A tyrosine sits in a helix of the HMG box domain-containing protein from Ditylenchus dipsaci, among greasy and charged neighbours. That protein, possibly just one domain of it, was the target for an antibody Fv. Every structure and outcome described here came from computer prediction, and none from an experiment.

Target sequence: MAKAAKKKVDAAGDSDSPKKAIKRVKKSKEGPKRAMSAYMYWFIENRPRIAESCSGPEVMKAAGAEWKTVEDKSKWEKLAADDKKRFQDESAS

Starting antibody: VH: EVKLLESGPGLVAPSESLSITCTISGFSVTENEVSWIRQPPGKGLEWLGVIFPSGKTRFNSLFKSRLSITRDNSKSQVFLEMDSLQTDDTAMYYCAKIDPFIGLDYWGQGTSVTVSS VL: EIVMTQSPKFMSTSIGDRVNITCKATQNVLYYFTWYQQKPGQSPQALIFLIYRRLTGVPARFTGSGSGTDFTLTINNVKSEDLADYFCLQDLLYPFTFGSGTKLEIK

Predicted starting complex, target first:
């Protein structure tokens, strides 16, 4: 539950996710913005370093591979959990 | 307070070289990426290149062979050099700080460069 | 390289109107998407980053929406001070690329 799935990290509303049964009534109008995943928080923070040695699509591959090797993800998981709570609170209003 | 200020030659003859200085205060050039961007008159923005905290650089391939970006850490200055200018290189030239979240978050005021005989 | 296709190129509108400006990317840019405003004689200023987050001081009538490859800047209740050029930027991959820009004018 707490660890955001890699597929949800894209924040693109990935439709191949198993959670398709959600009947969330979401208009195309403005709503609260989706929470970012732990991977996204980590990627944004680390992209400048990774981009020094890679270019183009290689940055995304290198980042994904490195994320899999990160042993302690707790910092970014906490950021994602806090953001998820913000999204839930804003959706309830 | 973050500030960037560009200083350049103003007028350059065709086929000559351009050198612009970006003078920076409020952040460290060895801890932040700095990019160069230009804007031809009445046109959109074109990203030219970046210098990373390590001192490595990366350039837009459309300009790669003509560009050099260097810096002087003790003076907090970043330099853009461009060779073989032609009239279509006439533009406002900017330096800007890169933020991991915002993108280009602080821009200089720009310096106008006209390429004319 | 990621191409950003921005439309419209020109927008003529009246004070109080609602305006939509779109950018489309040739591939997923994740959250690396920022809207800029450039008033005459000034350098660009960031308005909305991470697709939808307003910078401090940006009025709530500016909103960002979209995801992945399709993005919209909406200006509700246009005011005279909103007359500017607007640009999108992707900064996921080098080279960073901008939309071609939208000039917003009053009829």
């Amino acid at each position: 539950m707490a660890k955001a799935a890699k597929k949800k990290v894209d924040a693109a509303g990935d439709s191949d996710s198993p959670k398709k049964a959600i009947k969330r009534v979401k208009k195309s109008k403005e709503g609260p913005k989706r929470a970012m995943s732990a991977y996204m928080y980590w990627f944004i923070e680390n992209r400048p370093r990774i981009a020094e040695s890679c270019s183009g699509p290689e940055v995304m591959k290198a980042a994904g591979a490195e994320w899999k090797t990160v042993e302690d993800k707790s910092k970014w998981e906490k950021l994602a959990a806090d953001d998820k709570k913000r999204f839930q609170d804003e959706s309830a209003s | 307070e973050v500030k960037l200020l560009e200083s350049g030659p103003g007028l350059v003859a065709p086929s000559e070289s351009l050198s612009i200085t970006c003078t920076i205060s409020g952040f460290s050039v060895t801890e932040n990426e700095v990019s160069w961007i230009r804007q031809p008159p009445g046109k959109g923005l074109e990203w030219l290149g970046v210098i990373f905290p390590s001192g490595k650089t990366r350039f837009n391939s459309l300009f790669k062979s003509r560009l050099s970006i260097t810096r002087d850490n003790s003076k907090s200055q970043v330099f853009l050099e461009m060779d073989s200018l032609q009239t279509d290189d006439t533009a406002m030239y900017y330096c800007a700080k890169i933020d991991p979240f915002i993108g280009l978050d602080y821009w200089g005021q720009g310096t106008s460069v006209t390429v004319s005989s | 390289e990621i191409v950003m296709t921005q439309s419209p190129k020109f927008m003529s509108t009246s004070i109080g109107d609602r305006v939509n400006i779109t950018c489309k990317a040739t591939q997923n840019v994740l959250y690396y998407f920022t809207w800029y405003q450039q008033k005459p004689g000034q350098s660009p200023q960031a308005l909305i980053f991470l697709i939808y987050r307003r910078l401090t001081g940006v009025p709530a009538r500016f909103t960002g929406s979209g995801s992945g490859t399709d993005f919209t800047l909406t200006i509700n209740n246009v005011k005279s001070e909103d007359l500017a050029d607007y640009f999108c930027l992707q900064d996921l991959l080098y080279p960073f690329t901008f939309g071609s820009g939208t000039k917003l004018e009053i009829k």

Residues were numbered sequentially along each chain, not by an antibody scheme. Each variant was built from and compared with the template, the best design up to that point. The first template was the starting antibody, which could not be placed on the target with confidence.

Changing light tyrosine 31 to histidine and light leucine 93 to isoleucine brought a predicted loss. The edits, in CDR-L1 and CDR-L3, made one ring smaller and more polar and moved the branch point of a greasy side chain. The placement was unreliable both before and after, so contacts could not explain the result. Neither edit was kept.

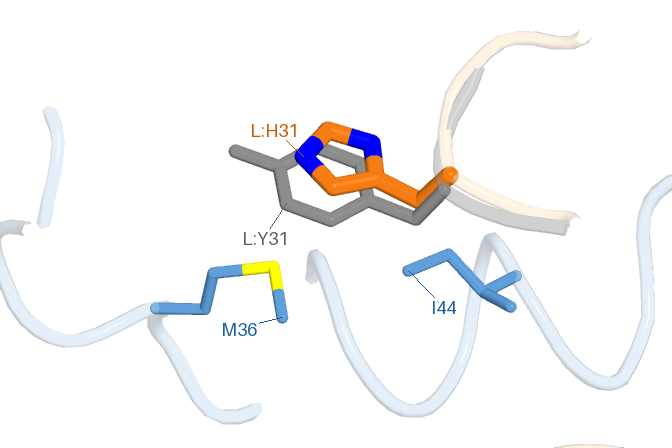
Light tyrosine 31 to histidine, with the old binder overlaid on the new pose, the old side chain gray, the new one orange and target Met36 and Ile44 blue. Only one of the repeated predictions is pictured each time, with dashes for its possible hydrogen bonds; some don't hold up in repeat predictions, and the text doesn't count them.

With heavy proline 53 to valine and heavy phenylalanine 101 to tyrosine, predicted affinity rose sharply. A credible pose appeared. Heavy Tyr101, in CDR-H3, lay against target Ala5, Tyr41, Ile44 and Glu45 and hydrogen-bonded to Glu45, while heavy Val53, in CDR-H2, only grazed target Glu52. Tyrosine plausibly suited a patch that was part greasy and part acidic, but replacing proline could also have relaxed CDR-H2, so the credit could not be divided. Both edits entered the template.

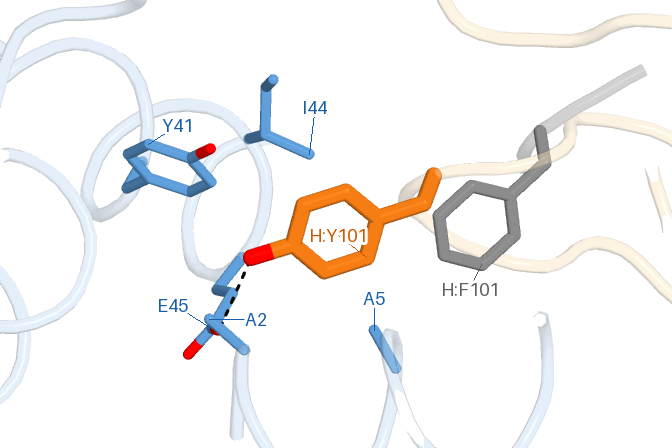
Heavy phenylalanine 101 to tyrosine, with target Ala5, Tyr41, Ile44 and Glu45.

Heavy aspartate 99 to arginine, paired with heavy isoleucine 102 to aspartate, caused a large predicted loss. Neither original CDR-H3 residue had held a lasting contact with the target, and of the new ones only Asp102 brushed target Ile44. The antibody moved: heavy Pro100 left target Ile44, and heavy Tyr101 lost target Tyr41 and its bond to Glu45. New contacts from light Leu50 and Leu92 did not compensate. Rearranging the charges may have disturbed the loop that presented Pro100 and Tyr101.

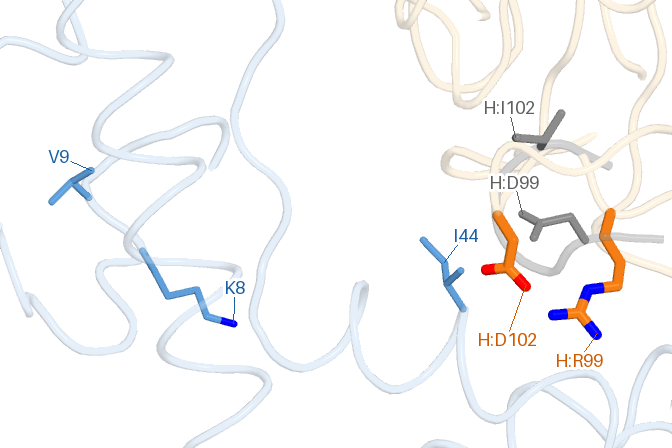
Heavy aspartate 99 to arginine and isoleucine 102 to aspartate, with target Lys8, Val9 and Ile44.

Predicted affinity held level when heavy tyrosine 101 went to isoleucine. Isoleucine had neither ring nor hydroxyl, and of the tyrosine's partners it retained only target Glu45, without the hydrogen bond. The antibody adopted a different pose, so the tie may have reflected another way of sitting on the target. The template kept its tyrosine.

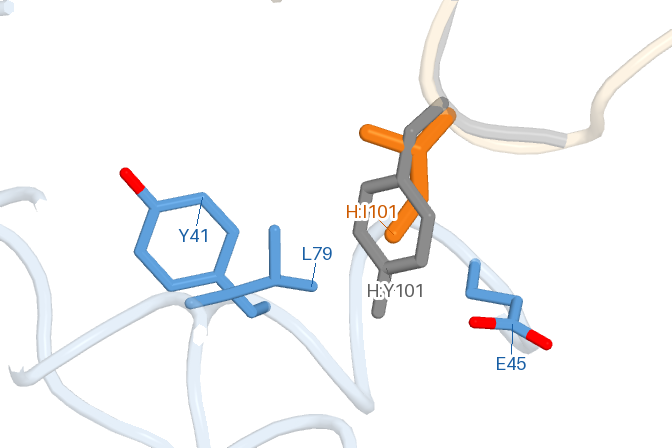
Heavy tyrosine 101 to isoleucine, old binder overlaid on the new pose, with target Tyr41, Glu45 and Leu79.

Taking heavy tyrosine 101 to histidine instead made predicted affinity fall. The smaller, more polar ring reached only target Ile44. As the antibody shifted, light Tyr32 and Tyr52 lost their hydrogen bonds to target Arg47 and Arg86, although light Leu92 found target Phe43 and light Tyr94 found target Ala51. Histidine perhaps covered this patch poorly without finding an equally good alternative pose.

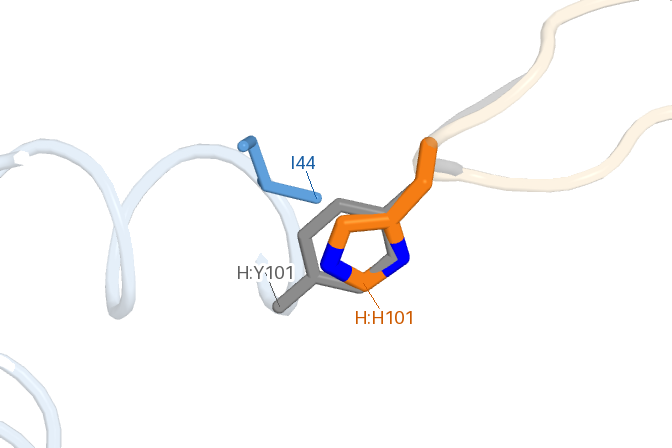
Heavy tyrosine 101 to histidine, old binder overlaid on the new pose, with target Ile44.

A variant combining heavy tyrosine 106 to alanine with light leucine 30 to methionine left predicted affinity about the same. Heavy position 106, at the end of CDR-H3, stayed clear of the target. In CDR-L1, light Met30 rested against target Met40 and Met60 as the leucine had, one greasy side chain standing in for another. A shift in pose cost the bond from light Tyr52 to target Arg86, with no evident penalty. The edits were not adopted.

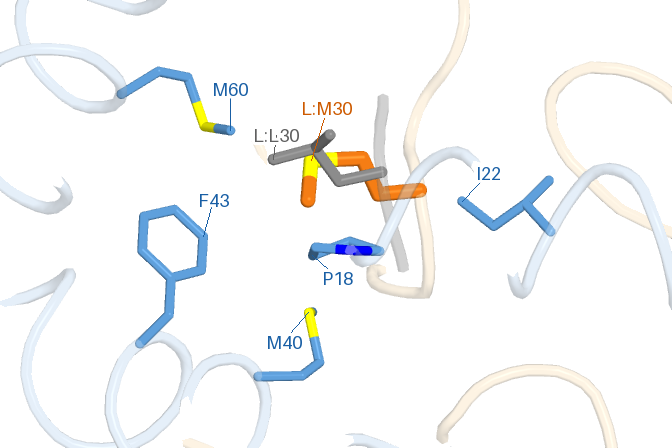
Light leucine 30 to methionine, with target Met40, Phe43 and Met60.

Light tyrosine 32 to phenylalanine produced a large predicted gain. This CDR-L1 ring still lay against target Phe43, Ile44 and Arg47, but without its hydroxyl it no longer hydrogen-bonded to Arg47. A nonpolar side chain probably suited that largely greasy surface better, since burying a hydroxyl has a cost that one bond may not repay.

The pose also adjusted, bringing light Leu92 onto target Phe43 and light Tyr94 onto target Ala51, while light Tyr52 let go of target Arg86. The same changes had accompanied heavy His101, so they alone did not explain the gain. Light Phe32 joined the template.

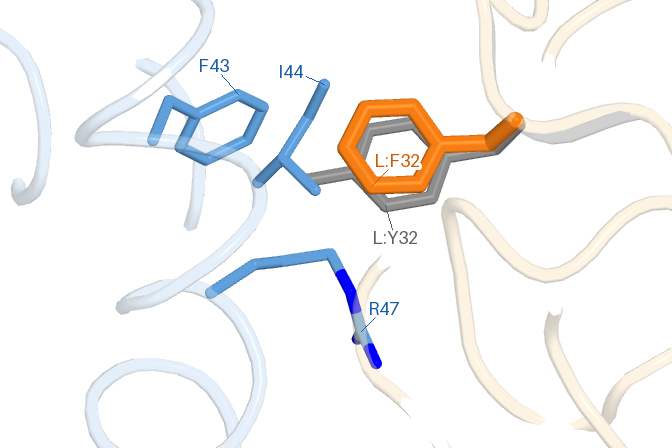
Light tyrosine 32 to phenylalanine, old binder overlaid on the new pose, with target Phe43, Ile44 and Arg47.

Predicted affinity was essentially unchanged by light asparagine 28 to valine. The pose moved, but neither side chain at this CDR-L1 position engaged the target consistently, which probably explained the indifference. Asparagine stayed.

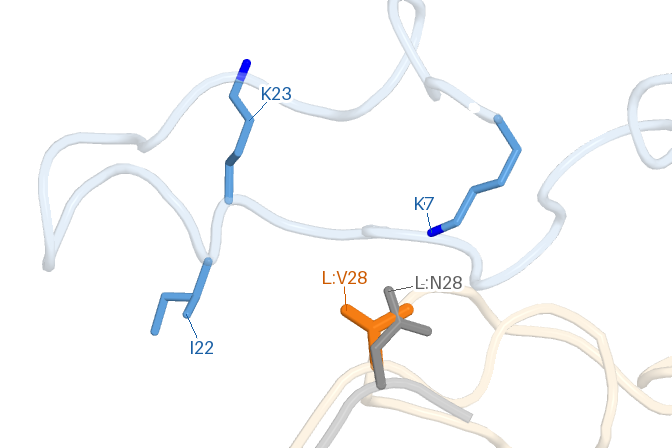
Light asparagine 28 to valine, old and new side chains shown with target Lys7, Ile22 and Lys23.

Light tyrosine 52 to phenylalanine gave neither a predicted gain nor a loss. Both rings, in CDR-L2, leaned on target Lys33, and the tyrosine's bond to target Arg86 was already absent from the template, so the hydroxyl seemed to have little left to do. Elsewhere, heavy Phe52 reached target Ala51 and heavy Arg58 bonded to the backbone of target Cys54. The edit was not kept.

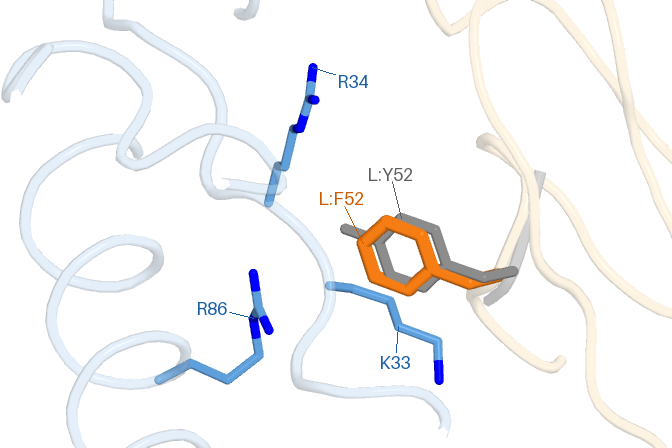
Light tyrosine 52 to phenylalanine, with target Lys33, Arg34 and Arg86.

Trimming heavy valine 53 to alanine kept predicted affinity where it was. The faint touch on target Glu52 vanished, and heavy Arg58 again reached the backbone of target Cys54. Valine's own contact thus appeared to matter little, although this did not test whether removing the original proline had helped. Valine remained.

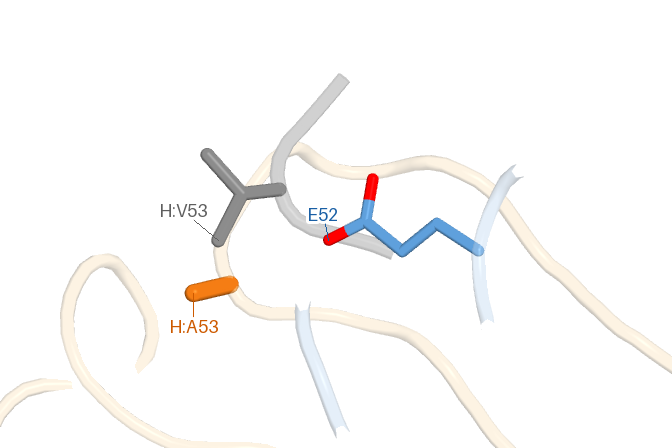
Heavy valine 53 to alanine, with target Glu52.

Together, light phenylalanine 33 to leucine and light aspartate 91 to serine made no clear difference to predicted affinity. Light position 33 was out of contact either way. In CDR-L3, Asp91 had made a backbone hydrogen bond with target Arg47, which Ser91 merely skimmed. Heavy Pro100 gained target Pro48 and light Leu50 settled against target Ile44, possibly offsetting that bond. The template stood.

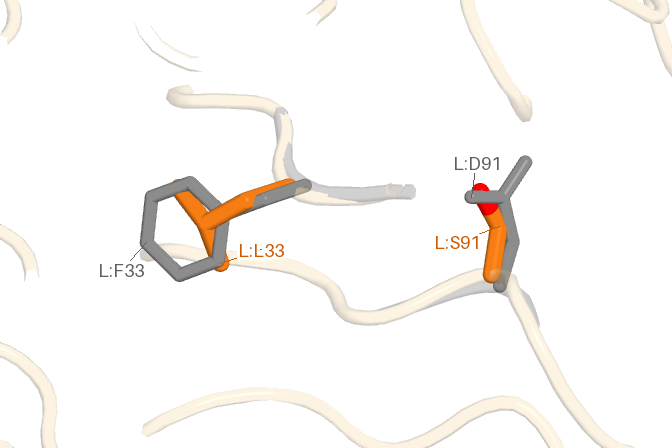
Light aspartate 91 to serine and phenylalanine 33 to leucine, old binder overlaid on the new pose, with no target residue near enough to draw.

Predicted affinity fell with heavy tyrosine 101 to phenylalanine plus light leucine 93 to threonine. Heavy Phe101 kept target Ile44 and Glu45 but lost Tyr41 and the hydrogen bond. Light Thr93 touched target Gly56 as the leucine had, though with a smaller, more polar side chain. In the altered pose, heavy Pro100 traded target Ile44 for Pro48. Thinner coverage of the helix may have contributed, but neither edit could be blamed alone.

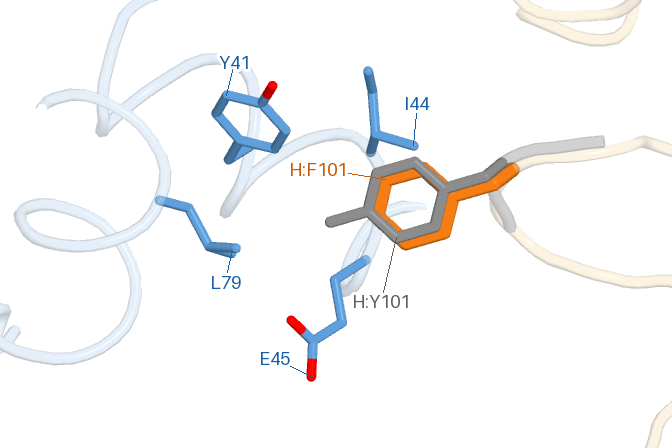
Heavy tyrosine 101 to phenylalanine, with target Tyr41, Ile44, Glu45 and Leu79.

Light leucine 50 to tyrosine led to a steep fall in predicted affinity. The CDR-L2 leucine had only just reached target Met36 and Ile44, and the tyrosine pressed against both. However, the antibody shifted, separating light Tyr31 from target Met40 and breaking the bond from light Arg53 to target Tyr41. The larger ring probably acted as a wedge, improving its own contact at the expense of the overall fit.

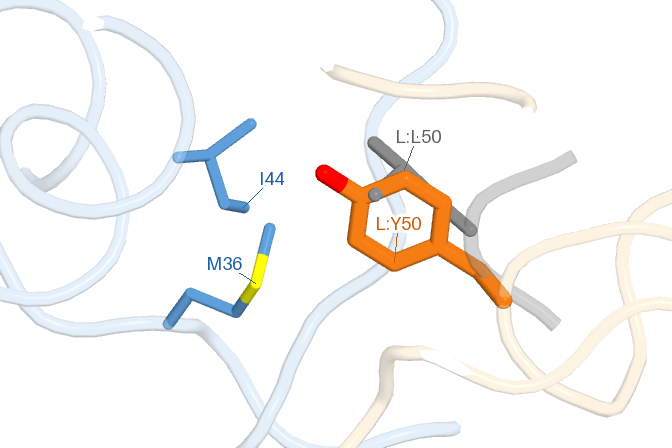
Light leucine 50 to tyrosine, with target Met36 and Ile44.

Pairing heavy isoleucine 102 to aspartate with light leucine 92 to phenylalanine resulted in a predicted loss. Light Phe92 preserved the contact with target Phe43 and the backbone hydrogen bond with Arg47, and added target Met60. Heavy position 102 stayed off the target. The contacts did not account for the loss. Heavy Asp102 had now appeared in two losing variants, which made it suspect, but it was never tested alone.

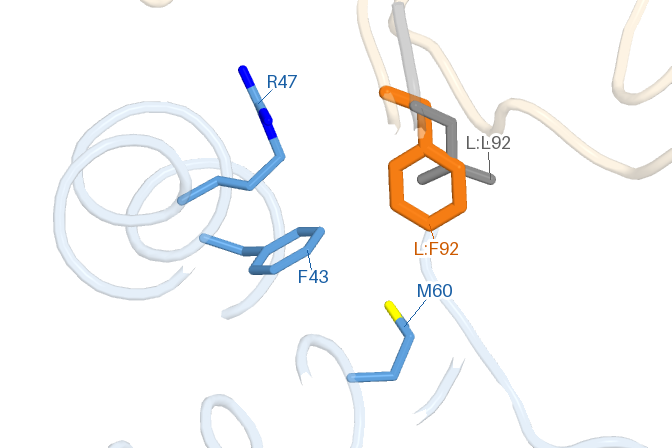
Light leucine 92 to phenylalanine, with target Phe43, Arg47 and Met60.

When heavy tyrosine 101 to isoleucine was combined with light leucine 30 to proline, predicted affinity fell a long way. Heavy Ile101 held only target Ile44, and light Pro30 gave up the leucine's contact with target Met60. The pose moved, and light Arg53 lost its bond to target Tyr41. Isoleucine alone had been neutral on an earlier template, so proline may have done the damage by bending CDR-L1 or withdrawing a greasy contact, though the changed background left that uncertain.

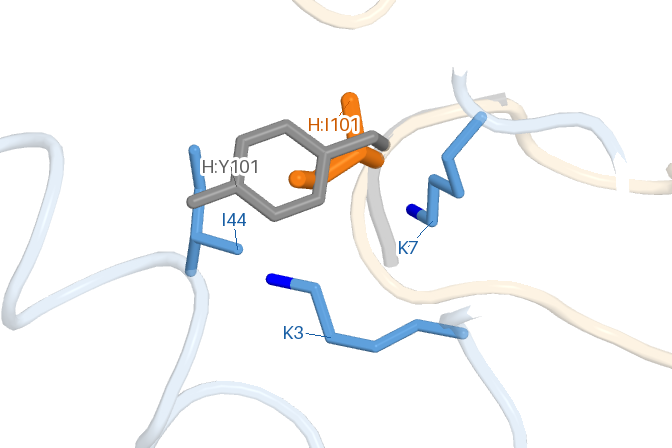
Heavy tyrosine 101 to isoleucine, old binder overlaid on the new pose, with target Lys3, Lys7 and Ile44.

Light arginine 53 to valine left predicted affinity roughly level. The CDR-L2 arginine had formed a hydrogen bond with target Tyr41 and a salt bridge with target Asp83, and valine made neither. The antibody resettled with heavy Pro100 against target Pro48. These polar links seemed dispensable, perhaps because water could satisfy the same groups, so losing the Tyr41 bond was unlikely to explain the earlier falls by itself. Arginine was retained.

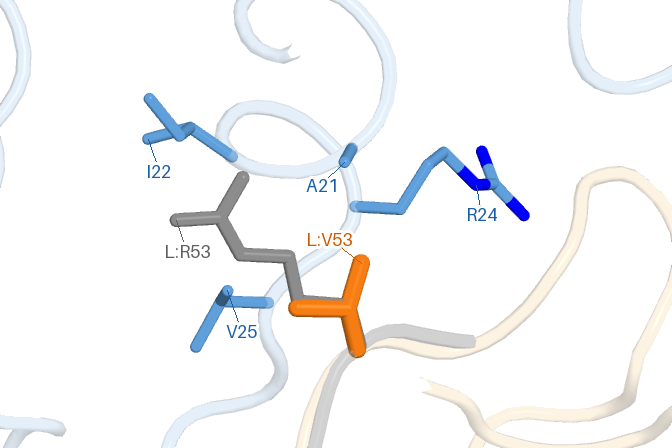
Light arginine 53 to valine, old binder overlaid on the new pose, with target Ala21, Ile22, Arg24 and Val25.

No real change in predicted affinity followed heavy tyrosine 101 to phenylalanine with light phenylalanine 32 to leucine. Heavy Phe101 covered target Tyr41, Ile44 and Glu45 without a hydrogen bond, while light Leu32 kept target Ile44 and Arg47 but missed Phe43. Target Arg47 changed partners, losing its backbone bond with light Leu92 and gaining one with heavy Pro100, plus a salt bridge with light Asp91. Those links may have balanced the losses. Neither edit was carried forward.

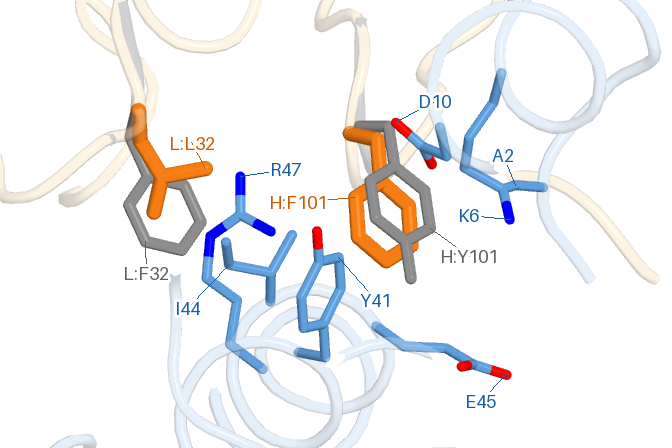
Heavy tyrosine 101 to phenylalanine and light phenylalanine 32 to leucine, old binder overlaid on the new pose, with target Tyr41, Ile44, Glu45 and Arg47.

Heavy tyrosine 101 to arginine, alongside light aspartate 91 to phenylalanine, came out even in predicted affinity. Heavy Arg101 just grazed target Ile44 and formed no salt bridge with Glu45. Light Phe91 kept the backbone bond with target Arg47, which needed no acidic side chain. Heavy Pro100 moved from target Ile44 to Pro48, and heavy Glu33 drew away from target Glu52. Relief of that repulsion between two acids may have offset the lost packing. The template did not change.

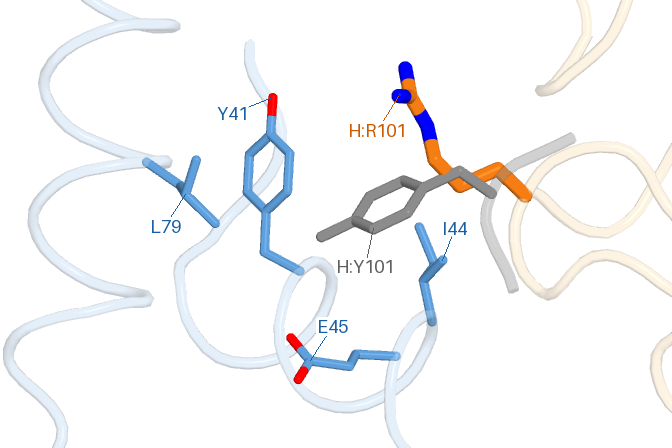
Heavy tyrosine 101 to arginine, with target Tyr41, Ile44, Glu45 and Leu79.

The best design overall carried heavy proline 53 to valine, heavy phenylalanine 101 to tyrosine and light tyrosine 32 to phenylalanine. It showed a large predicted gain over the start and had a confidently modelled interface.

Final antibody: VH: EVKLLESGPGLVAPSESLSITCTISGFSVTENEVSWIRQPPGKGLEWLGVIFVSGKTRFNSLFKSRLSITRDNSKSQVFLEMDSLQTDDTAMYYCAKIDPYIGLDYWGQGTSVTVSS VL: EIVMTQSPKFMSTSIGDRVNITCKATQNVLYFFTWYQQKPGQSPQALIFLIYRRLTGVPARFTGSGSGTDFTLTINNVKSEDLADYFCLQDLLYPFTFGSGTKLEIK

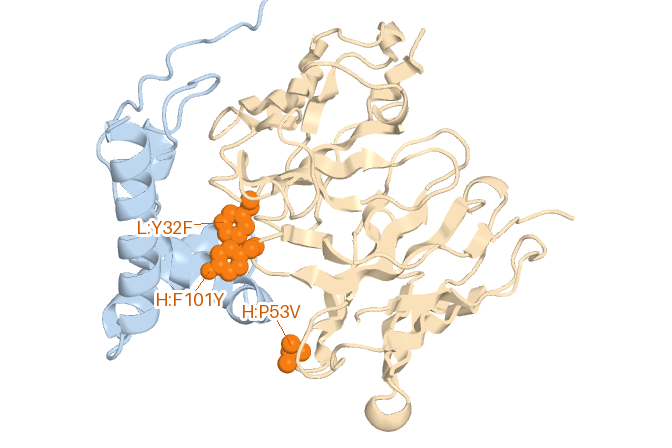
The whole final complex, with the target pale blue, the binder pale orange and the side chains that differ from the start as orange spheres.

Overall, the predictions favored covering the target helix from Met40 to Glu52 with mostly nonpolar side chains. The clearest preference was at light position 32, where phenylalanine beat tyrosine against target Phe43, Ile44 and Arg47, and leucine was tolerated in a paired variant. Heavy Pro100 and Tyr101 covered target Ile44 and Glu45, with the tyrosine also reaching Tyr41. Nothing surpassed tyrosine there, although several variants matched it without its hydrogen bond.

Around that core, leucine or methionine at light 30 suited target Met60, light Tyr31 covered target Met36 and Met40, and light Leu92 met target Phe43. Light positions 91 and 92 held target Arg47 through backbone bonds. In CDR-H2, heavy Phe52, Ser54 and Arg58 gathered around target Glu52, but they were never edited, and neither was the possibly repulsive heavy Glu33.

The predictions argued against a bulky tyrosine at light 50 and histidine at heavy 101. Less directly, because the edits came in pairs, they disfavored proline at light 30 and new charges at heavy 99 and 102. They gave little weight to the polar links from CDR-L2, and extra contact was no advantage when it disturbed the fit along the helix.